# Exploring substitutions in an antibody against a bacterial Immunity protein 35 domain

The surface this antibody Fv covers is a set of β-strands bordered by loops and helices, where hydrophobic side chains lie beside charged ones and exposed backbone. It belongs to a bacterial Immunity protein 35 domain-containing protein. All structures and binding effects here are computed, and none has been tested experimentally.

Target sequence: MAEIASTETVLEGRWLSSGGTVHADDVALRIQRLIDHHLKFVASRDGGWAKLYRDPVDGRFWELSYPMSEMHGGGPPRLESISAAILRTRYGNAEV

Starting design: VH: QITLKESGPTLVKPTQTLTLTCTFSGFSLSTSREGVSWIRQPPGKALEWLASILLLVLKLYNPSLKSRLTVTKDTSKNQVVLTMTNMDPVDTATYYCARDYLFAFDYWGQGTLVTVSS VL: DIQMTQSPSSLSTSVGDRVTITCRASQDIKNNLAWYQQKPGKAPKLLIYDASTLQSGVASRFSGSGSGTDFTFTISSLQPEDVATYFCQQDYSYRLTFGQGTKLEIK

Co-folded model of the target and the binder:
Amino acid sequence: MAEIASTETVLEGRWLSSGGTVHADDVALRIQRLIDHHLKFVASRDGGWAKLYRDPVDGRFWELSYPMSEMHGGGPPRLESISAAILRTRYGNAEV
Amino acid sequence: QITLKESGPTLVKPTQTLTLTCTFSGFSLSTSREGVSWIRQPPGKALEWLASILLLVLKLYNPSLKSRLTVTKDTSKNQVVLTMTNMDPVDTATYYCARDYLFAFDYWGQGTLVTVSS
Amino acid sequence: DIQMTQSPSSLSTSVGDRVTITCRASQDIKNNLAWYQQKPGKAPKLLIYDASTLQSGVASRFSGSGSGTDFTFTISSLQPEDVATYFCQQDYSYRLTFGQGTKLEIK
């Protein structure tokens, strides 16, 4: 029923190398499924490179980011639950 | 028993600024699950979302109206205030505040009709 | 902007009849759809969220179905107190939009 456990606070994807190709690990694929099918988009910042989502089950806010954005395709995704204090700091001029 | 009630002027002249207050009880904006939203309905027309405030800190605005809207809070009074600048007769509508509970508007105020005319 | 298109715009039917109203989204919104009832002079009342989940305290004759772009709202047996305008609303993103409504009358 819950797509994200209450104890989970960070999902950090990685690119894996196999047979000369680069592909997403299981966490990166899970992040993509969560943003496509579970999490509801709220706002963005940083020209769209950081996106805020809300979990409709427990109301937690999650930030999607790309900490290695200089890599091909923007690098692997990271999904981090963020607090009200961080929301205040990062999303004061949020775009919907 | 969750309640919301809109208050403010019912008649505003063109170019004036509208200020509406939503007074609510039975819930708190300090939780991650709840927010207050402003929605309006011109007579005989569809509802239009204007603005929301979540966790007392995250403010979201309808992009088509963003330059005219401000939402603020008074946590000591359980109030959220909407300000809308440069009112025009096309802004005549019933203005509602509603509780946003996990992306649904499950409790609504009774609404207040604001008429914009000379 | 995600546009929500309802049909029909109005509907006249008899007590006891099955009523069906449709809502179409301009893009895939998954199951992120709510249905509201609004009686004249009153605020909207939430009936259904997540496309098919009945809000607490809402009569079981109301139901919703669909996903993606096409959604259906059904009243299994129309009652006199169901005379109202019905709206869909997408919550796929916080740029919330509503359908223009379907006015339901009893003939």

Numbering is sequential along each chain. Antibody residues carry the label VH or VL, and unlabeled residues belong to the target. Each design is compared with the baseline, the best design so far.

## Design 1

Together, VH F103G, VL Y92V and VL R95P give a large predicted gain. VH G103 gives up the phenylalanine's packing against K40 and R54, VL 92 stays marginal, and VL P95 settles against V96, which the arginine only grazed.

Elsewhere, VH S32 gains packing on G59 and F61 and VH K66 hydrogen-bonds to N93, while VH R33 loses its bond to R54 and VL D50 its salt bridge to K40. Removing bulk may let the interface reseat, but no single substitution can be credited. All three enter the baseline.

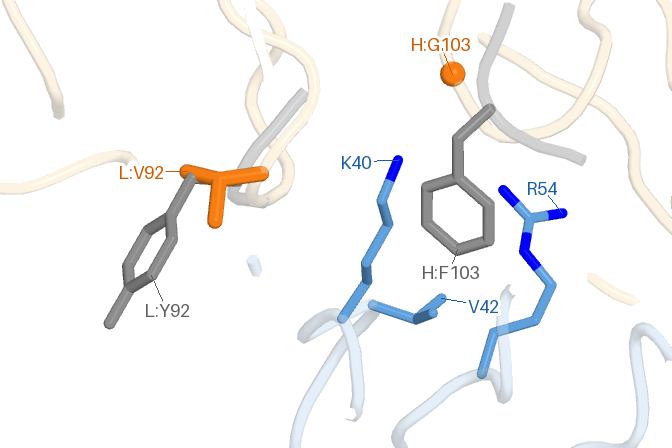
VH F103G and VL Y92V near K40, V42 and R54, with old side chains gray, new ones orange and target residues blue. These views use one predicted model apiece and draw its polar contacts as dashes; the text follows the consensus of the predictions, so the two can differ.

## Design 2

With VH K59M, VL V92D and VL Y94V, predicted binding is reduced. Both new VL residues form backbone hydrogen bonds with F41, but VH 59 loses its faint contact with A94, VH S32 its packing on F61 and VH L60 its packing on V96. The added bonds apparently fail to compensate, and the baseline stays.

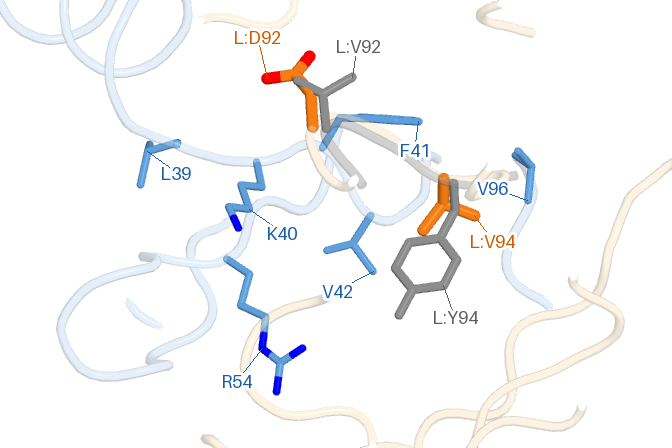
VL Y94V and VL V92D near K40, F41, V42 and V96.

## Design 3

Combining VH R33Q, VH L54V and VL V92N is predicted to diminish binding sharply. In the baseline, VH R33 bonds to the backbone of target V57 and VH L54 rests on F61. The variant cannot be placed reliably, leaving the cause unresolved.

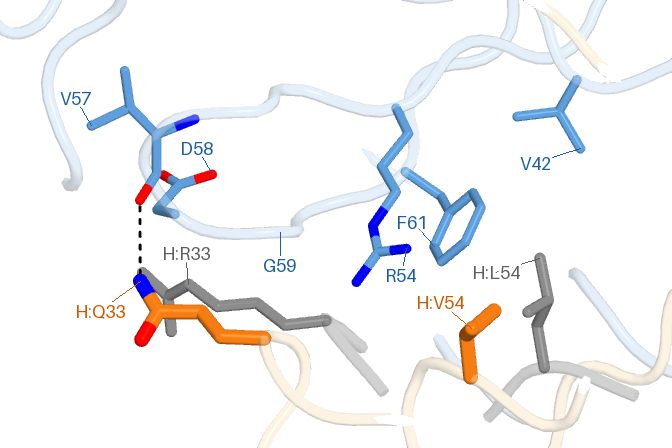
VH R33Q and VH L54V near target V57, D58 and F61.

## Design 4

The VH L60W variant is expected to be a much weaker binder. Leucine fits against V42 and V96, whereas tryptophan yields no dependable model of the complex. Its double ring may be too large for this patch.

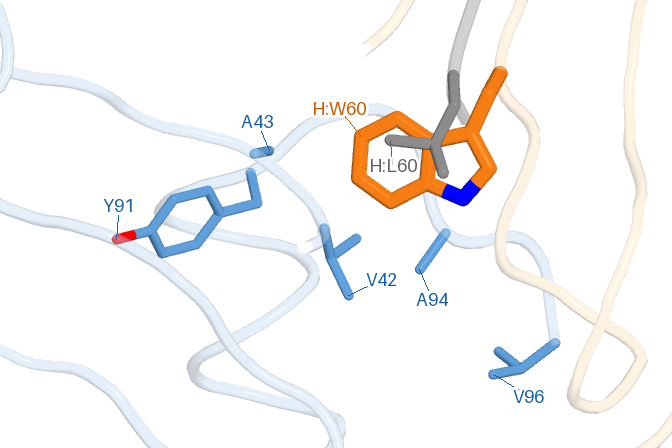
VH L60W near V42, A94 and V96.

## Design 5

VH S32E brings a predicted loss. Serine hydrogen-bonds to R54 through its own backbone and also bonds to the backbone of G59. Glutamate loses both bonds and trades packing on F61 for R60, suggesting that a long, charged side chain fits poorly.

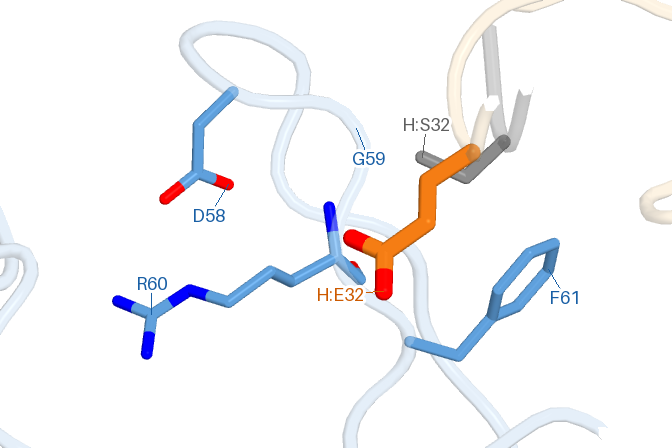
VH S32E near G59, R60 and F61.

## Design 6

The design carrying VH S32Y, VH R33G and VH L102E is predicted to bind far more weakly. The original residues hydrogen-bond to target G59, V57 and K40, respectively, and VH L102 also lies against R54 and P56. No convincing binding mode emerges to show which change matters.

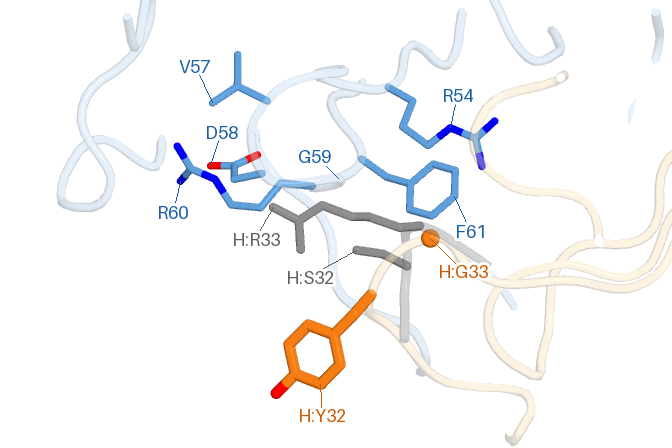
VH S32Y and VH R33G, laid onto the baseline pose, near R54, D58 and G59.

## Design 7

VH S32Y alone produces a large predicted loss. Tyrosine keeps the packing against G59 and F61 but, like glutamate, loses serine's hydrogen bonds. Both results point to a need for a small polar residue, and this substitution could suffice to explain design 6.

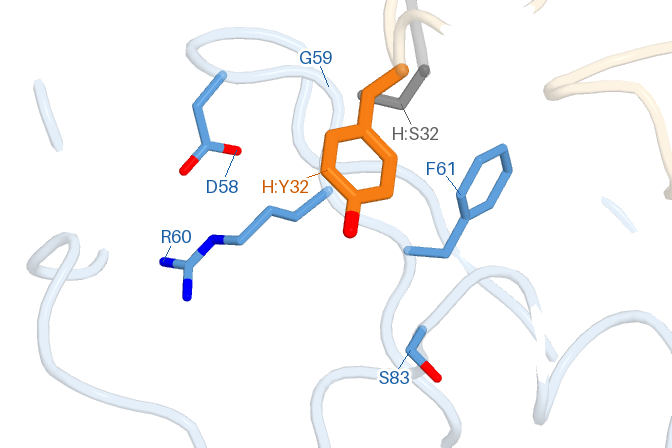
VH S32Y near G59, R60 and F61.

## Design 8

VL N32R is predicted to diminish binding greatly. Asparagine hydrogen-bonds to K40, while the arginine variant has no trustworthy pose. A long, positive side chain plausibly crowds or repels that lysine.

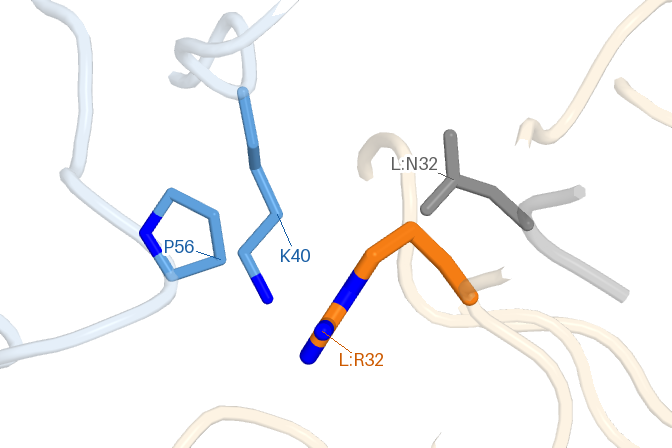
VL N32R near K40 and P56.

## Design 9

With VH K59W, predicted binding is much reduced. The lysine only brushes A94, and the variant's placement is uncertain, so the contacts do not explain this result.

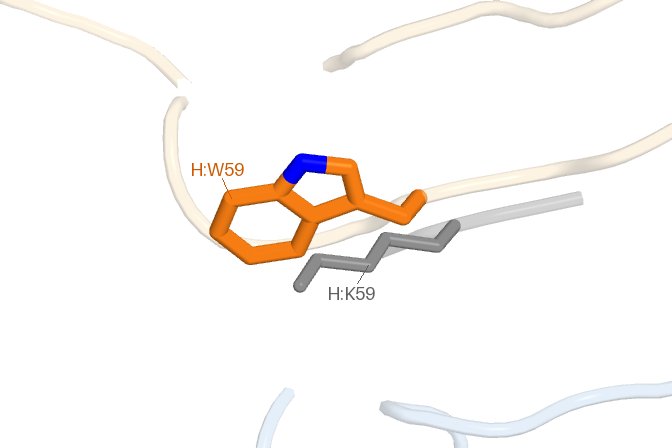
VH K59W, with no target residue close enough to draw.

## Design 10

VH L58M, VL S93L and VL P95G together cause a large predicted loss. In the baseline, VH L58 nestles against L52, F61 and Y91, VL S93 against F41, and VL P95 against V96. Glycine may loosen the loop, but without a reliable complex or separate variants, blame cannot be assigned.

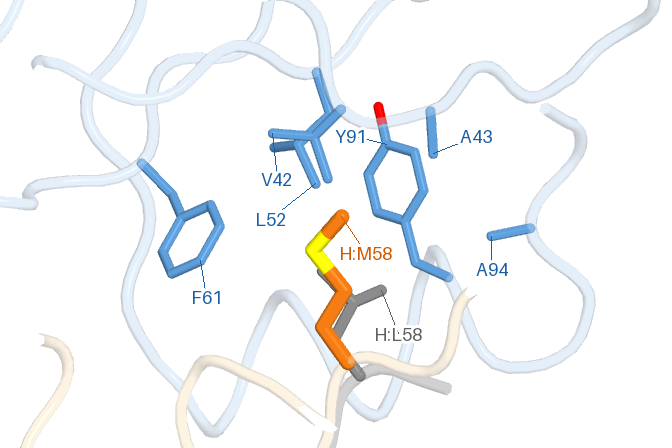
VH L58M, laid onto the baseline pose, near L52, F61 and Y91.

## Design 11

A design with VH L60V, VH Y61L and VL S93F is expected to be a far weaker binder. Its position on the target is unresolved. Valine might fall short of the leucine's contacts with V42 and V96, or phenylalanine might crowd F41. The original VH Y61 hardly reaches V96.

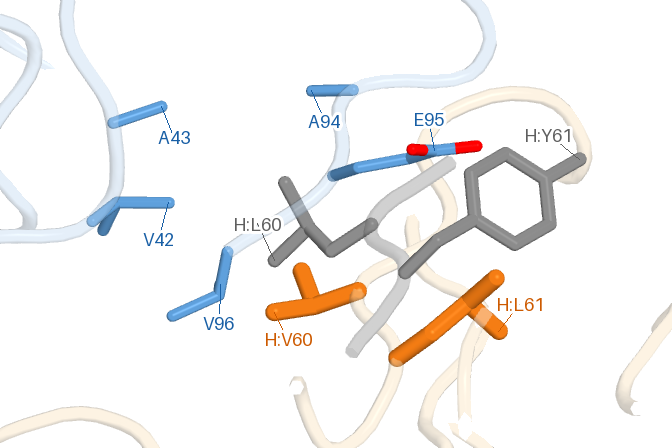
VH L60V and VH Y61L near V42 and V96.

## Design 12

The VL Y94L variant is predicted to bind much more weakly. Tyrosine spans V42 and V96, and leucine gives no credible bound arrangement. Hydrophobicity alone seems insufficient, and the ring's reach or shape may matter.

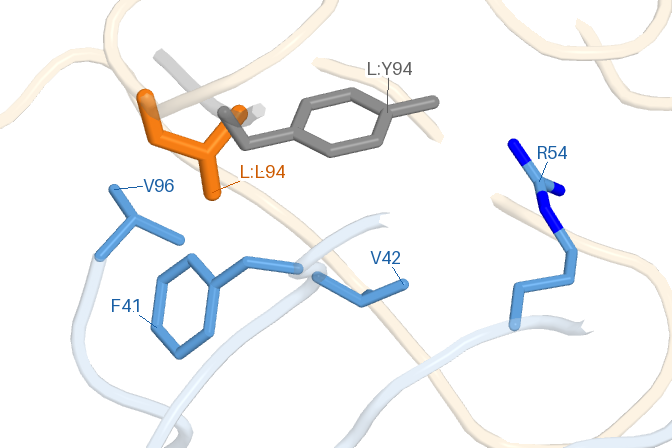
VL Y94L, laid onto the baseline pose, near F41, V42 and V96.

## Design 13

Predicted binding is greatly reduced by VH L58Y, VH L102W and VL V92D. The leucines cover separate patches, one around F61 and the other at R54 and P56. Aromatic replacements could overfill either, although the model is too uncertain to show this.

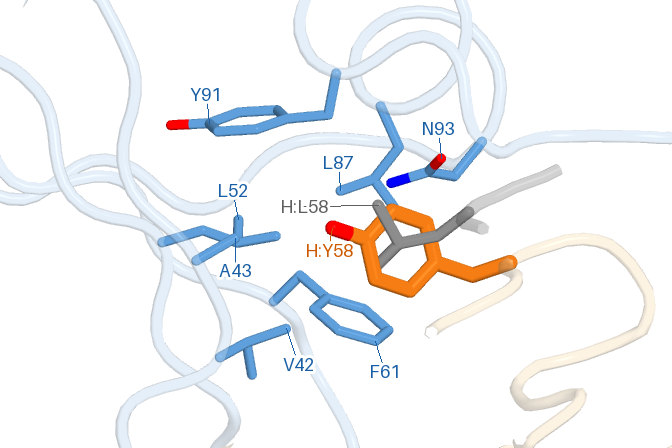
VH L58Y near L52, F61 and Y91.

## Design 14

VH L54H leads to a large predicted loss. Histidine still lies against F61, but VH L102 loses its packing on R54 and VH K66 its bond to N93, while other contacts form. A polar ring is probably a poorer partner for F61 than leucine.

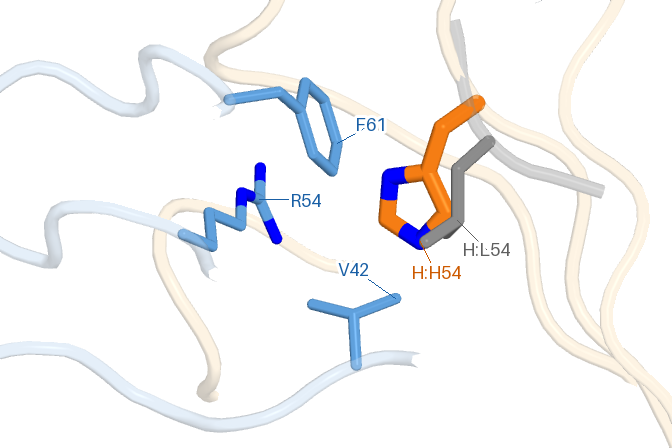
VH L54H near V42, R54 and F61.

## Design 15

VH D100F is predicted to diminish binding severely. Aspartate makes little contact with R54, and the variant finds no well-defined pose. The negative charge may complement that arginine or support the antibody loop, but direct contacts explain little.

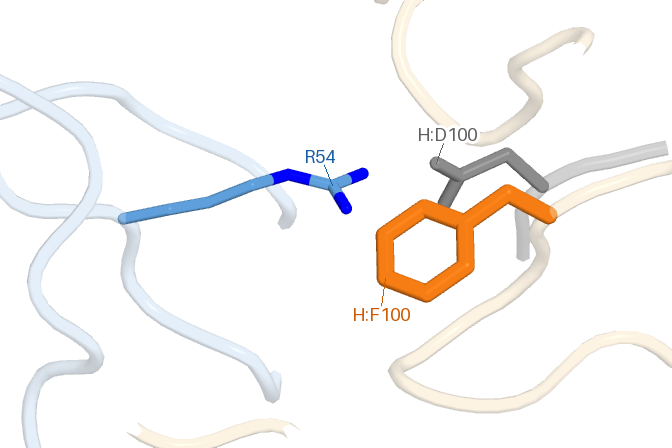
VH D100F near R54.

## Design 16

VH R33K is predicted to boost binding over the baseline, still design 1. Lysine preserves arginine's hydrogen bond to the backbone of target V57 and its packing on D58, and adds contact with G59. The slimmer cation may follow this loop more closely. The substitution joins the baseline.

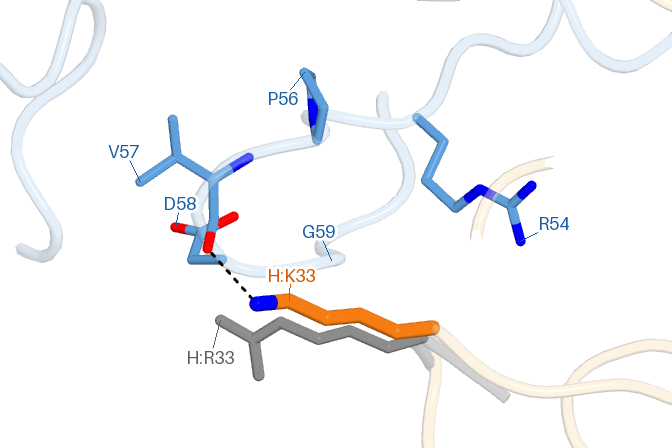
VH R33K near target V57, D58 and G59.

## Design 17

With VL K30R, the antibody is predicted to bind more tightly. Lysine bonds to the backbone of D36 and leans on H37. Arginine bonds to the backbones of I35, D36, H38 and L39 and rests against both histidines. Its branched group of hydrogen-bond donors likely suits the exposed carbonyls at this helix end. This substitution is also kept.

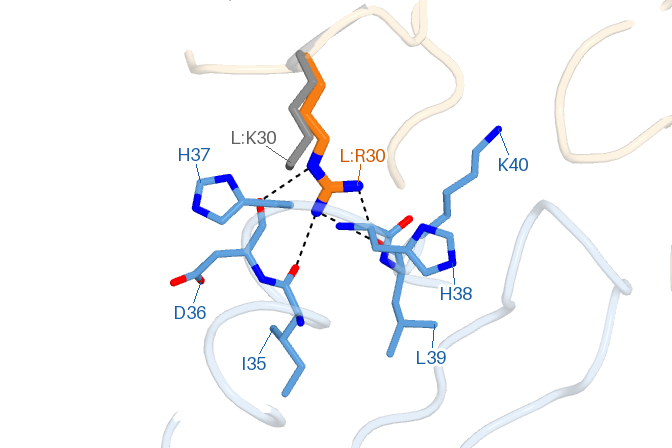
VL K30R near I35, D36, H37, H38 and L39.

## Design 18

VL D91G results in a large predicted loss. Aspartate holds K40 through a salt bridge and a backbone hydrogen bond, whereas glycine scarcely meets it. VL N32 gains a hydrogen bond to K40, but this neutral partner apparently cannot replace the charge pair. The baseline keeps its aspartate.

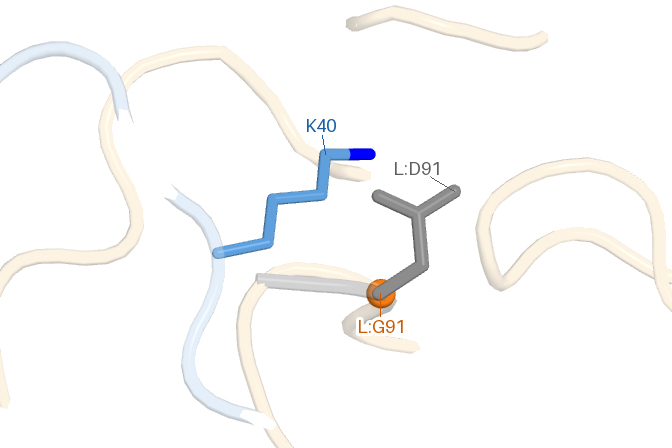
VL D91G near K40.

## What this target wants from a binder

Design 17 is the best overall and is expected to be a much stronger binder than the start. It carries VH R33K, VH F103G, VL K30R, VL Y92V and VL R95P.

Final design: VH: QITLKESGPTLVKPTQTLTLTCTFSGFSLSTSKEGVSWIRQPPGKALEWLASILLLVLKLYNPSLKSRLTVTKDTSKNQVVLTMTNMDPVDTATYYCARDYLGAFDYWGQGTLVTVSS VL: DIQMTQSPSSLSTSVGDRVTITCRASQDIRNNLAWYQQKPGKAPKLLIYDASTLQSGVASRFSGSGSGTDFTFTISSLQPEDVATYFCQQDVSYPLTFGQGTKLEIK

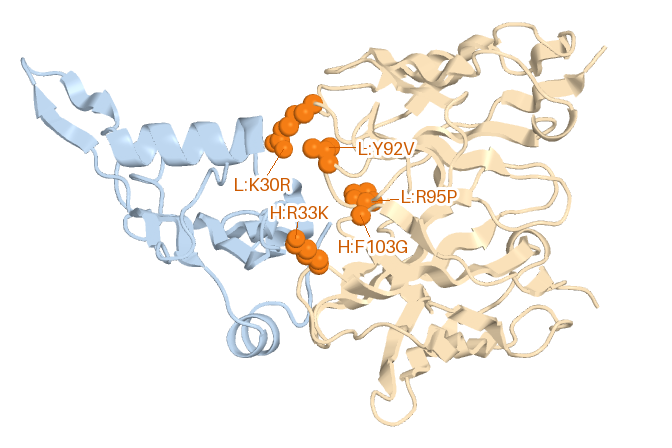
The final complex, with the target pale blue, the binder pale orange and side chains that differ from the start as orange spheres.

The predictions favor closely fitted hydrophobic side chains on two patches: leucines at VH 54, VH 55 and VH 58 around F61, and VH L60, VL Y94 and VL P95 on the surface formed by V42 and V96. VH L102 covers R54 and P56. The smaller VH G103 and VL V92 are supported only as a set with VL P95.

Around these patches, the models prefer specific polar partners: aspartate at VL 91 and asparagine at VL 32 near K40, serine at VH 32 and lysine at VH 33 along the backbone from target V57 to G59, and arginine at VL 30 for the helix end.

The predictions argue against enlarging VH 32 or VH 60, making VH 54 polar, replacing the VL Y94 ring with leucine, adding positive charge beside K40 or removing its salt bridge with VL D91. They also disfavor large aromatics at VH 59 and VH 100, so a residue with little target contact is not necessarily free to change.